Reshaping a minibinder against a ChrB C-terminal domain protein

The starting design is a helical minibinder of 77 residues, and its target is a bacterial ChrB C-terminal domain-containing protein.

Target: MKWVTWENVGVDRMACAWLIRRFIDENAQFLFVPAGSDQLPQDAEGFDIPGTPYSHYRGHCSFHTLLHSFGLKDPVLHRLSRIVDEADTLQEIMLEPIAAGLDAICQGLRMTSDNDHEALEKGYMICEALYVQLAVEDLPAPGRSRV

Starting design: SFEWLYSASPEELSRELLRLKAQGKEALRDVLDYLDREDARDAEEEANGTGEYTPEERAERRAARRDARRMIKRLLQ

Backbone model:
Amino acid sequence: MKWVTWENVGVDRMACAWLIRRFIDENAQFLFVPAGSDQLPQDAEGFDIPGTPYSHYRGHCSFHTLLHSFGLKDPVLHRLSRIVDEADTLQEIMLEPIAAGLDAICQGLRMTSDNDHEALEKGYMICEALYVQLAVEDLPAPGRSRV
Amino acid sequence: SFEWLYSASPEELSRELLRLKAQGKEALRDVLDYLDREDARDAEEEANGTGEYTPEERAERRAARRDARRMIKRLLQ
């Protein structure tokens, strides 16, 4: 399926692209249109475009909207959603220590990429690494020596 | 003033912020300064139990400010 967003991707759109490809549509093809565009290509689903169903809503980032719209219950994804939400605004009281660092890295990844496709591929690696690390933190600690 | 942002749809917010950007990036920084003052006022009124907004209205206004900041960040990059 085709998914479209505005050019010059940042932290929310990188995380959204990861979520879509990893958990929603493994065959996702990503397209980009100039910032401010409200006309979508035929047969493409918008993400993080104002006024479309999978965009920021009531103060939450588009990743949060996707997570809830597709009924993804994974608590690791819900924690990642808070991290992305804080990274996307930078003016929030920070409950997630990694959020500012994640935003800085994602901005740097876009600046060192030749295009948004390359930026999304780099962002995919970062999101996957963070997801795996958060999943390890969420596991029960080994409680004792072996039985 | 930028009070209109509290009643804007996502499409209207995007359109108006783009219009302001076309006047120069300083216009968007003026919106950010307004949002900072509104956050500070909101925090003071909540701490003191004063002001004209209910908890629900305060939450809605905070959400609108977050949406505006998110859009402005995107437009200034």

The binder's fourth helix makes most of the contacts, with R66, R70, K73 and R74 forming salt bridges to target aspartates. Its second helix rests against the target's P50 and G51.

Everything here is evaluated in silico, so structures and outcomes alike are computed rather than measured. Each design is built on the best so far, called the reference. Residues belong to the binder unless marked as the target's.

1. K73->R/R74->E changes the residues paired with target D103 and D48, respectively. This sequence is predicted to bind more loosely. R73 keeps its salt bridge, while E74 pairs with target R13 but sits near target D88. That repulsion may contribute, as may the hydrogen bonds R66 and R70 lose to target G59.

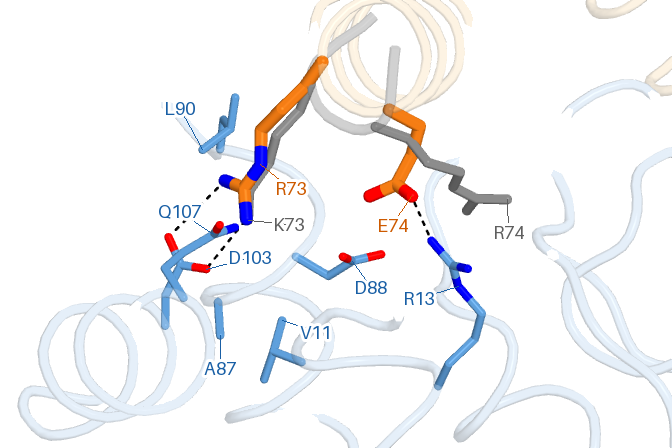
K73->R/R74->E near target R13, D88 and D103, with old side chains gray, new ones orange and target residues blue. Dashes in these pictures mark polar contacts in a single prediction; some don't hold up in repeat predictions, and the text doesn't count them.

2. P10->E/L18->V/E60->R/M71->G alters P10, which lies on target P50, two peripheral residues, and M71, which covers target W6 and P50. The predicted outcome is a loss of binding. E10 adds hydrogen bonds to target G51 and S55, but the other new residues make no lasting contact. Glycine removes the methionine's packing and tends to loosen helices, a plausible cost.

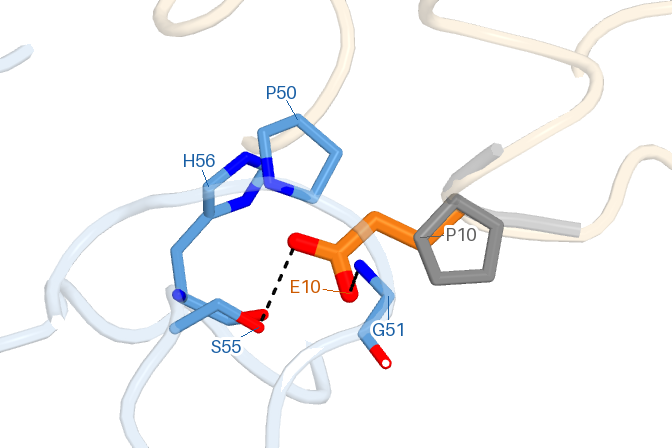
P10->E beside target P50, G51, S55 and H56.

3. E60->Q/R70->K changes a residue grazing target R58 and the arginine that bridges target D85 and D88. When it is modeled, the complex is greatly destabilized, with no reliable placement of the binder. Lysine keeps the charge but lacks arginine's flat, branched tip, so shape may matter at 70.

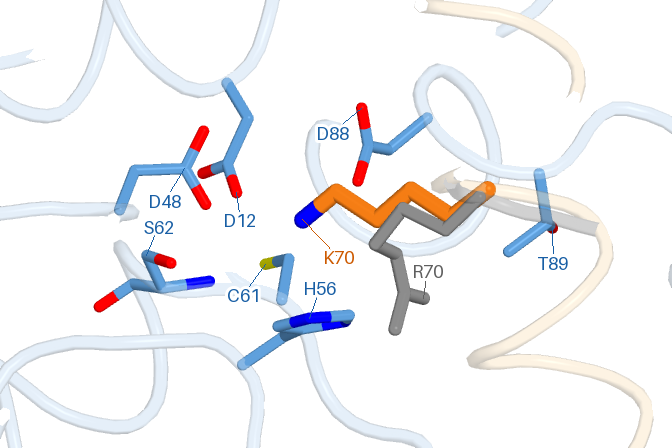
R70->K, overlaid on the reference pose, near target H56, C61 and D88.

4. E11->H/R66->H/R70->Y/Q77->K replaces both arginines paired with target D85, along with E11 on target G51 and the lightly engaged Q77. The predicted interaction is much weaker, and the binder finds no convincing position. Lost charge pairing or a poorly fitting tyrosine could be responsible.

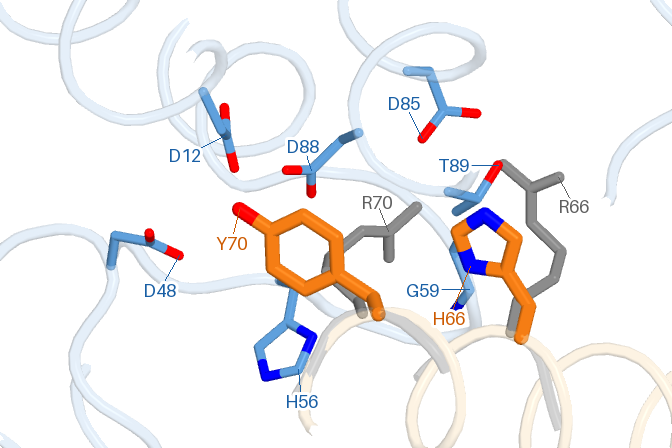
R70->Y and R66->H, overlaid on the reference pose, near target G59, D85 and D88.

5. S14->E/D67->Y/R70->Q/R74->L alters contacts with target P50, the G59 backbone and the aspartates D48, D85 and D88. Carrying these changes, the binder is severely impaired in predicted binding. Its placement is uncertain, and too many contacts change to single out a cause.

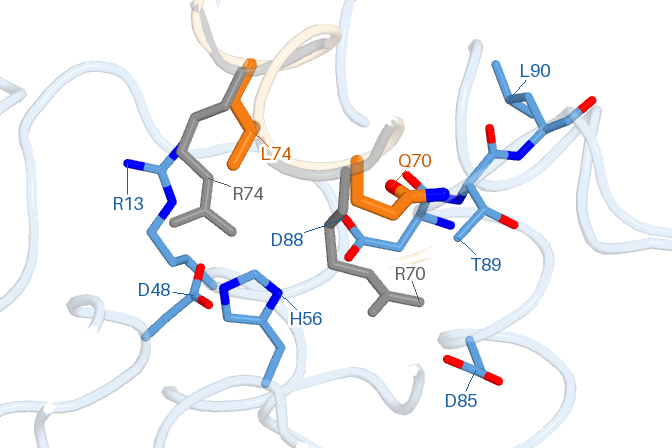
R70->Q and R74->L, overlaid on the reference pose, near target D48, D85 and D88.

6. P10->L/E11->F changes the pair resting on target P50 and G51. The sequence is expected to bind far more loosely, and no dependable complex emerges. This loop may have little room for bulky hydrophobic groups, or proline may help shape the binder's helix.

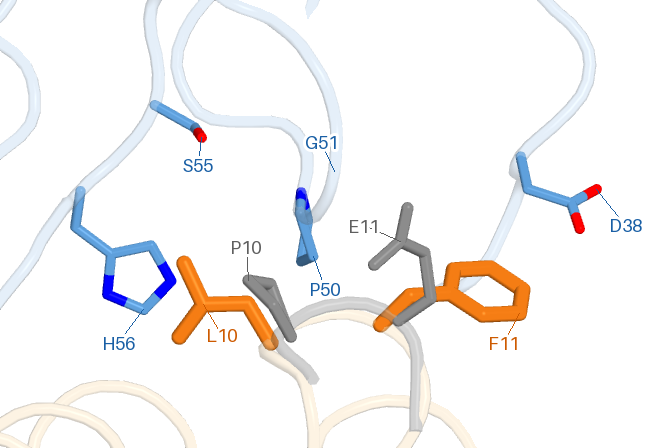
P10->L/E11->F, overlaid on the reference pose, beside target P50 and G51.

7. E11->Q/R66->E/R69->K/R74->Q changes residues that meet target G51, D85, Q91 and D48, in that order. The computed outcome is a large loss of binding, without a trustworthy arrangement. E66 would put a negative charge near target D85, and Q74 cannot form the old salt bridge.

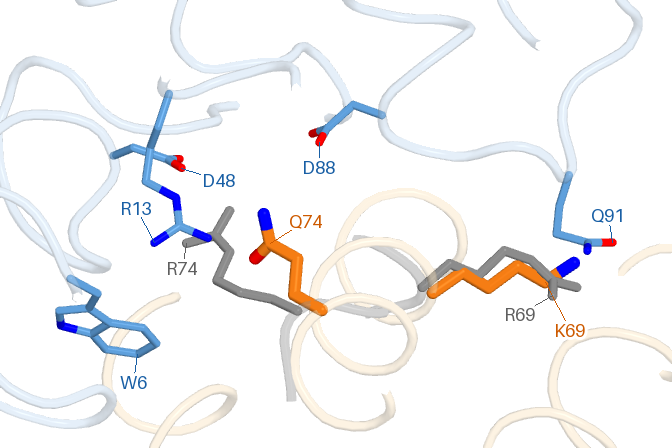
R74->Q and R69->K, overlaid on the reference pose, near target W6, D48 and Q91.

8. K73->D/R74->Q removes the positive partners of target D103 and D48. The modeled complex is strongly destabilized and has no settled geometry. An aspartate at 73 would face an acidic surface, making repulsion a likely contributor.

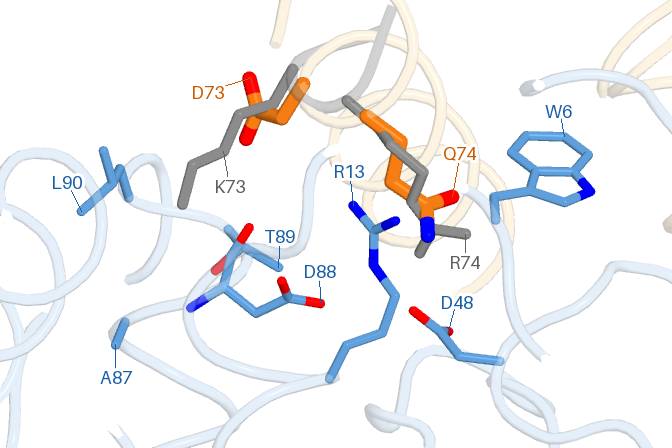
K73->D/R74->Q, overlaid on the reference pose, near target D48, A87 and D88.

9. E11->Q/L18->E changes the contact with target G51 and a leucine that just reaches target G36. In this variant, the predicted interaction is essentially preserved. Q11 still rests on the glycine and E18 stays marginal, though M71 loses contact with target W6. Position 11 apparently needs no charge, suggesting that design 7 suffers from its other changes.

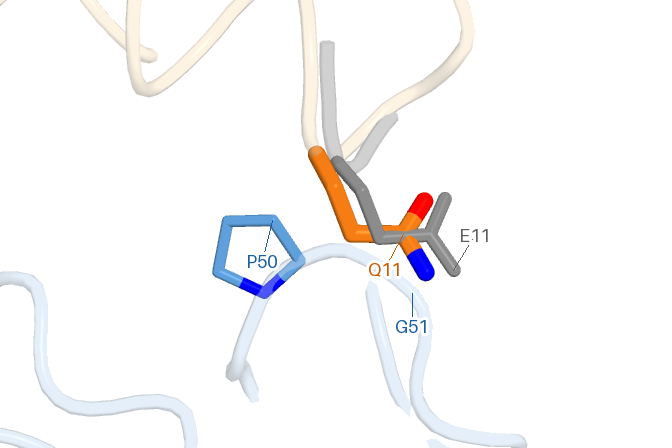
E11->Q beside target P50 and G51.

10. L18->F/D67->W replaces that same leucine and the aspartate hydrogen-bonded to the backbone of target G59. The binder is heavily impaired in predicted binding, and the model cannot place it with confidence. Tryptophan may crowd the target's loop, though neither change is tested alone.

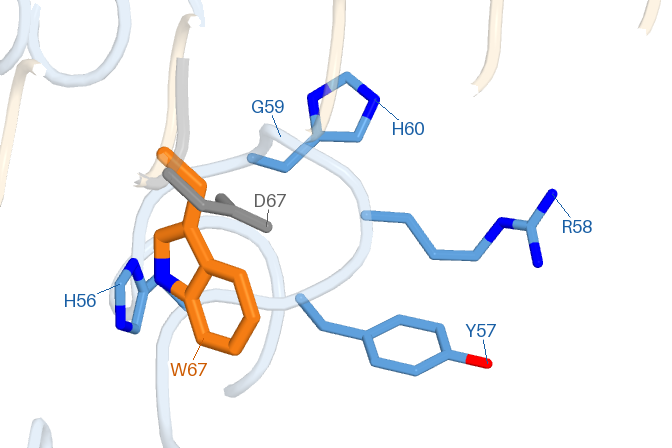
D67->W, overlaid on the reference pose, beside target H56 through H60.

11. D36->R/A63->E changes a residue skimming target Q91 and an alanine against target R58. This sequence is predicted to bind more tightly, and it becomes the reference, with both changes carried forward. E63 forms a salt bridge with target R58, R36 brushes target E92, and R69 now leans on target L90. Better charge matching at the edges probably helps.

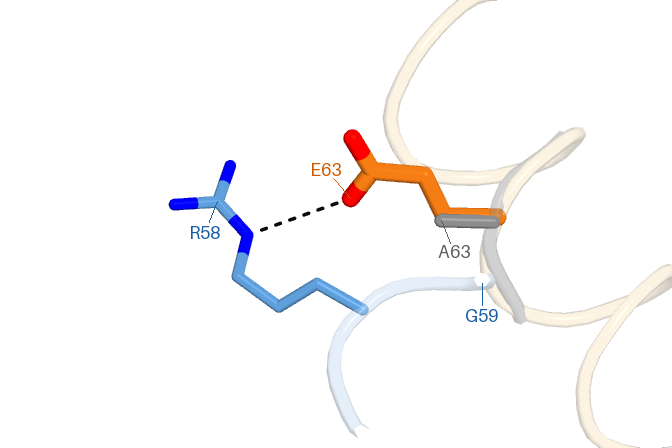
A63->E beside target R58 and G59.

12. R19->A/R70->H changes a residue with no lasting target contact and the arginine bridging target D85 and D88. The predicted result is a loss of binding. H70 fits against target H56, C61 and T89, but the salt bridges and the hydrogen bond to target G59 disappear. Here, nothing seems to make up for them.

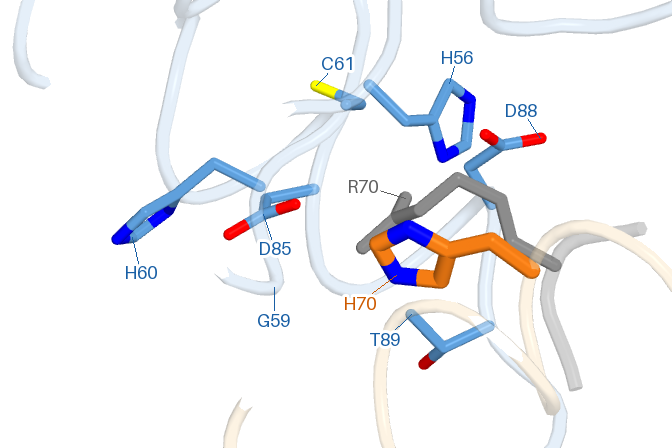
R70->H among target H56, C61, D85, D88 and T89.

13. P10->L/E11->M/S14->L/R74->H alters the patch on target P50 and G51, plus the arginine touching target W6 and D48. The modeled complex is greatly destabilized. L10 shifts to target H56, M11 stays on G51, and L14 reaches target W6. H74 touches only that tryptophan, which M71 no longer contacts. The new packing apparently cannot offset these losses.

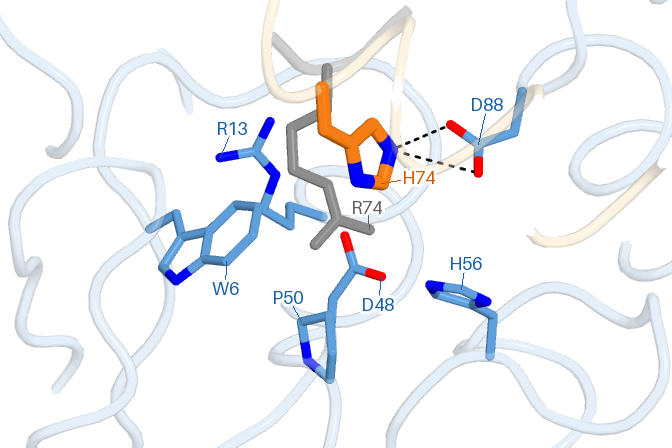
R74->H near target W6, R13 and D48.

14. E63->Q/R66->T/K73->V/Q77->I replaces the partners of target R58, D85 and D103, and a glutamine lying on target R110. The predicted interaction is sharply weakened, leaving the binding position unclear. Losing charge pairs all along the helix is a likely reason.

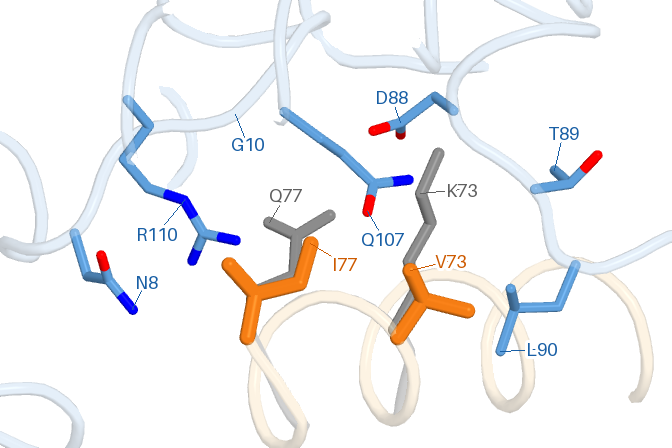
K73->V and Q77->I, overlaid on the reference pose, near target N8, L90 and R110.

15. E12->D/D67->L/R70->A/R74->A changes the noncontacting E12, both D67 and R70 on target G59, and R74 on target W6 and D48. Predicted binding is badly impaired, with no credible docking. The alanines would leave gaps at the center of the interface and supply no side-chain hydrogen bonds.

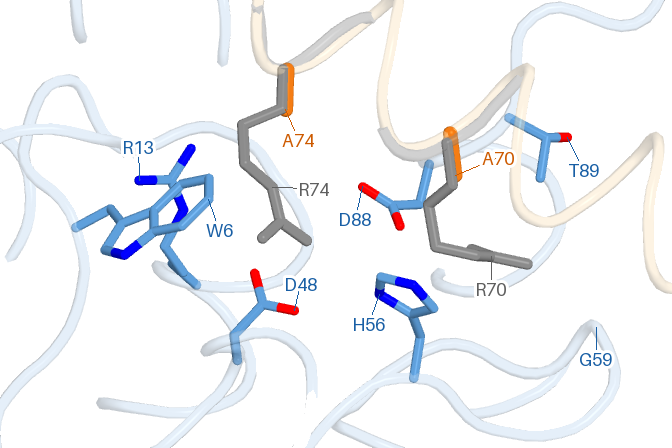
R70->A and R74->A, overlaid on the reference pose, near target W6, D48 and D88.

16. A27->N/R36->D/D67->E/K73->R changes the noncontacting A27, R36 near target E92, D67 on target G59 and K73 at target D103. The sequence is expected to bind much more loosely, and its position is unresolved. The contacts offer no clear explanation, although undoing R36 and lengthening D67 could both cost something.

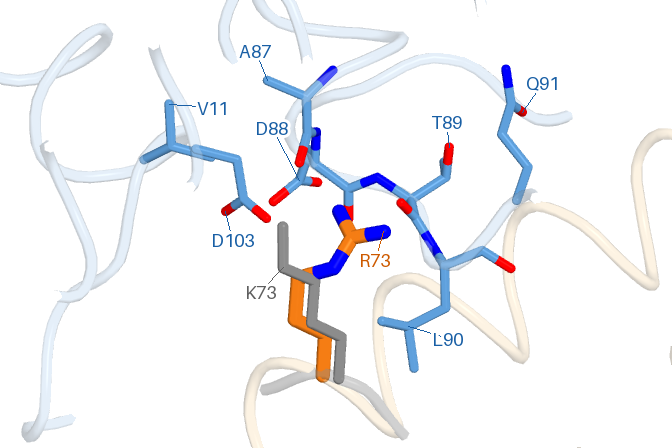
K73->R, overlaid on the reference pose, near target A87, L90 and D103.

17. L18->F/R66->M/R70->H/R74->Y replaces the leucine grazing target W6 and G36, and the arginines paired with target D85, D88 and D48. The predicted outcome is a large gain in binding, making this the reference. F18 packs against target W6, A35 and G36, and M66 against target G59, T89 and Q91. H70 hydrogen-bonds to target G59 and D88. Y74 lies on target W6, R13 and A35 and hydrogen-bonds to the target's E7 backbone. Close packing and the removal of a positive charge beside target R13 plausibly outweigh the lost salt bridges. Since F18 and H70 also appear in designs predicted to be weaker, the credit belongs to the combination.

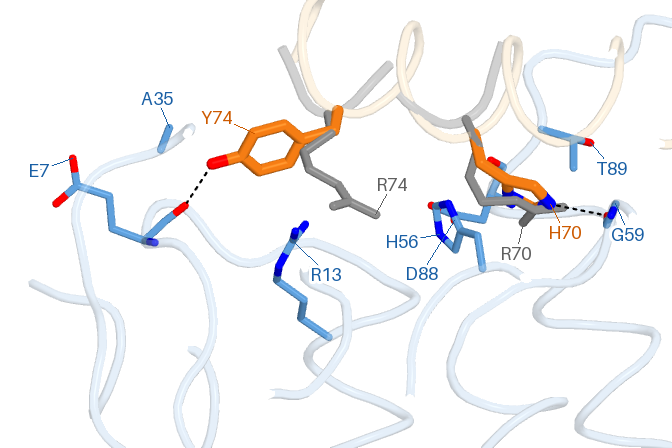
R70->H and R74->Y near target E7, R13, A35, G59 and D88.

Design 17 is the best overall, with a confidently modeled interface and far stronger predicted binding than the start. It carries L18->F/D36->R/A63->E/R66->M/R70->H/R74->Y.

Final design: SFEWLYSASPEELSRELFRLKAQGKEALRDVLDYLRREDARDAEEEANGTGEYTPEERAERREARMDARHMIKYLLQ

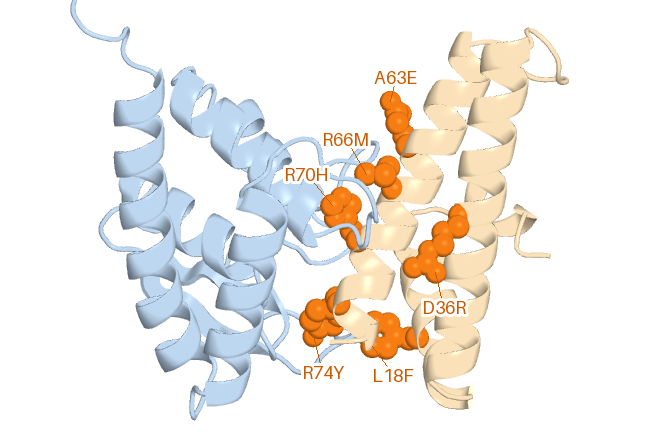
The final complex, with the target pale blue, the binder pale orange and side chains that differ from the start as orange spheres.

The predictions favor a closely packed center flanked by matched charges. Around target W6, they favor aromatic side chains at 18 and 74, with M71 alongside. Position 70 needs to fit among target H56, C61 and D88 while making hydrogen bonds: arginine does this at the start, and histidine does it in the company of F18, M66 and Y74. At the edges, the favored pairs are E63 with target R58, K73 with target D103, and R36 with target E92, a salt bridge in the final model. D67 holds the target's G59 backbone, and every design replacing it fares poorly.

The predictions argue against large hydrophobic residues at 10 and 11, glycine at 71, acids at 66, 73 or 74, and giving up central salt bridges without supplying packing and hydrogen bonds in return. All these changes come in groups, so advice on any single position remains an inference.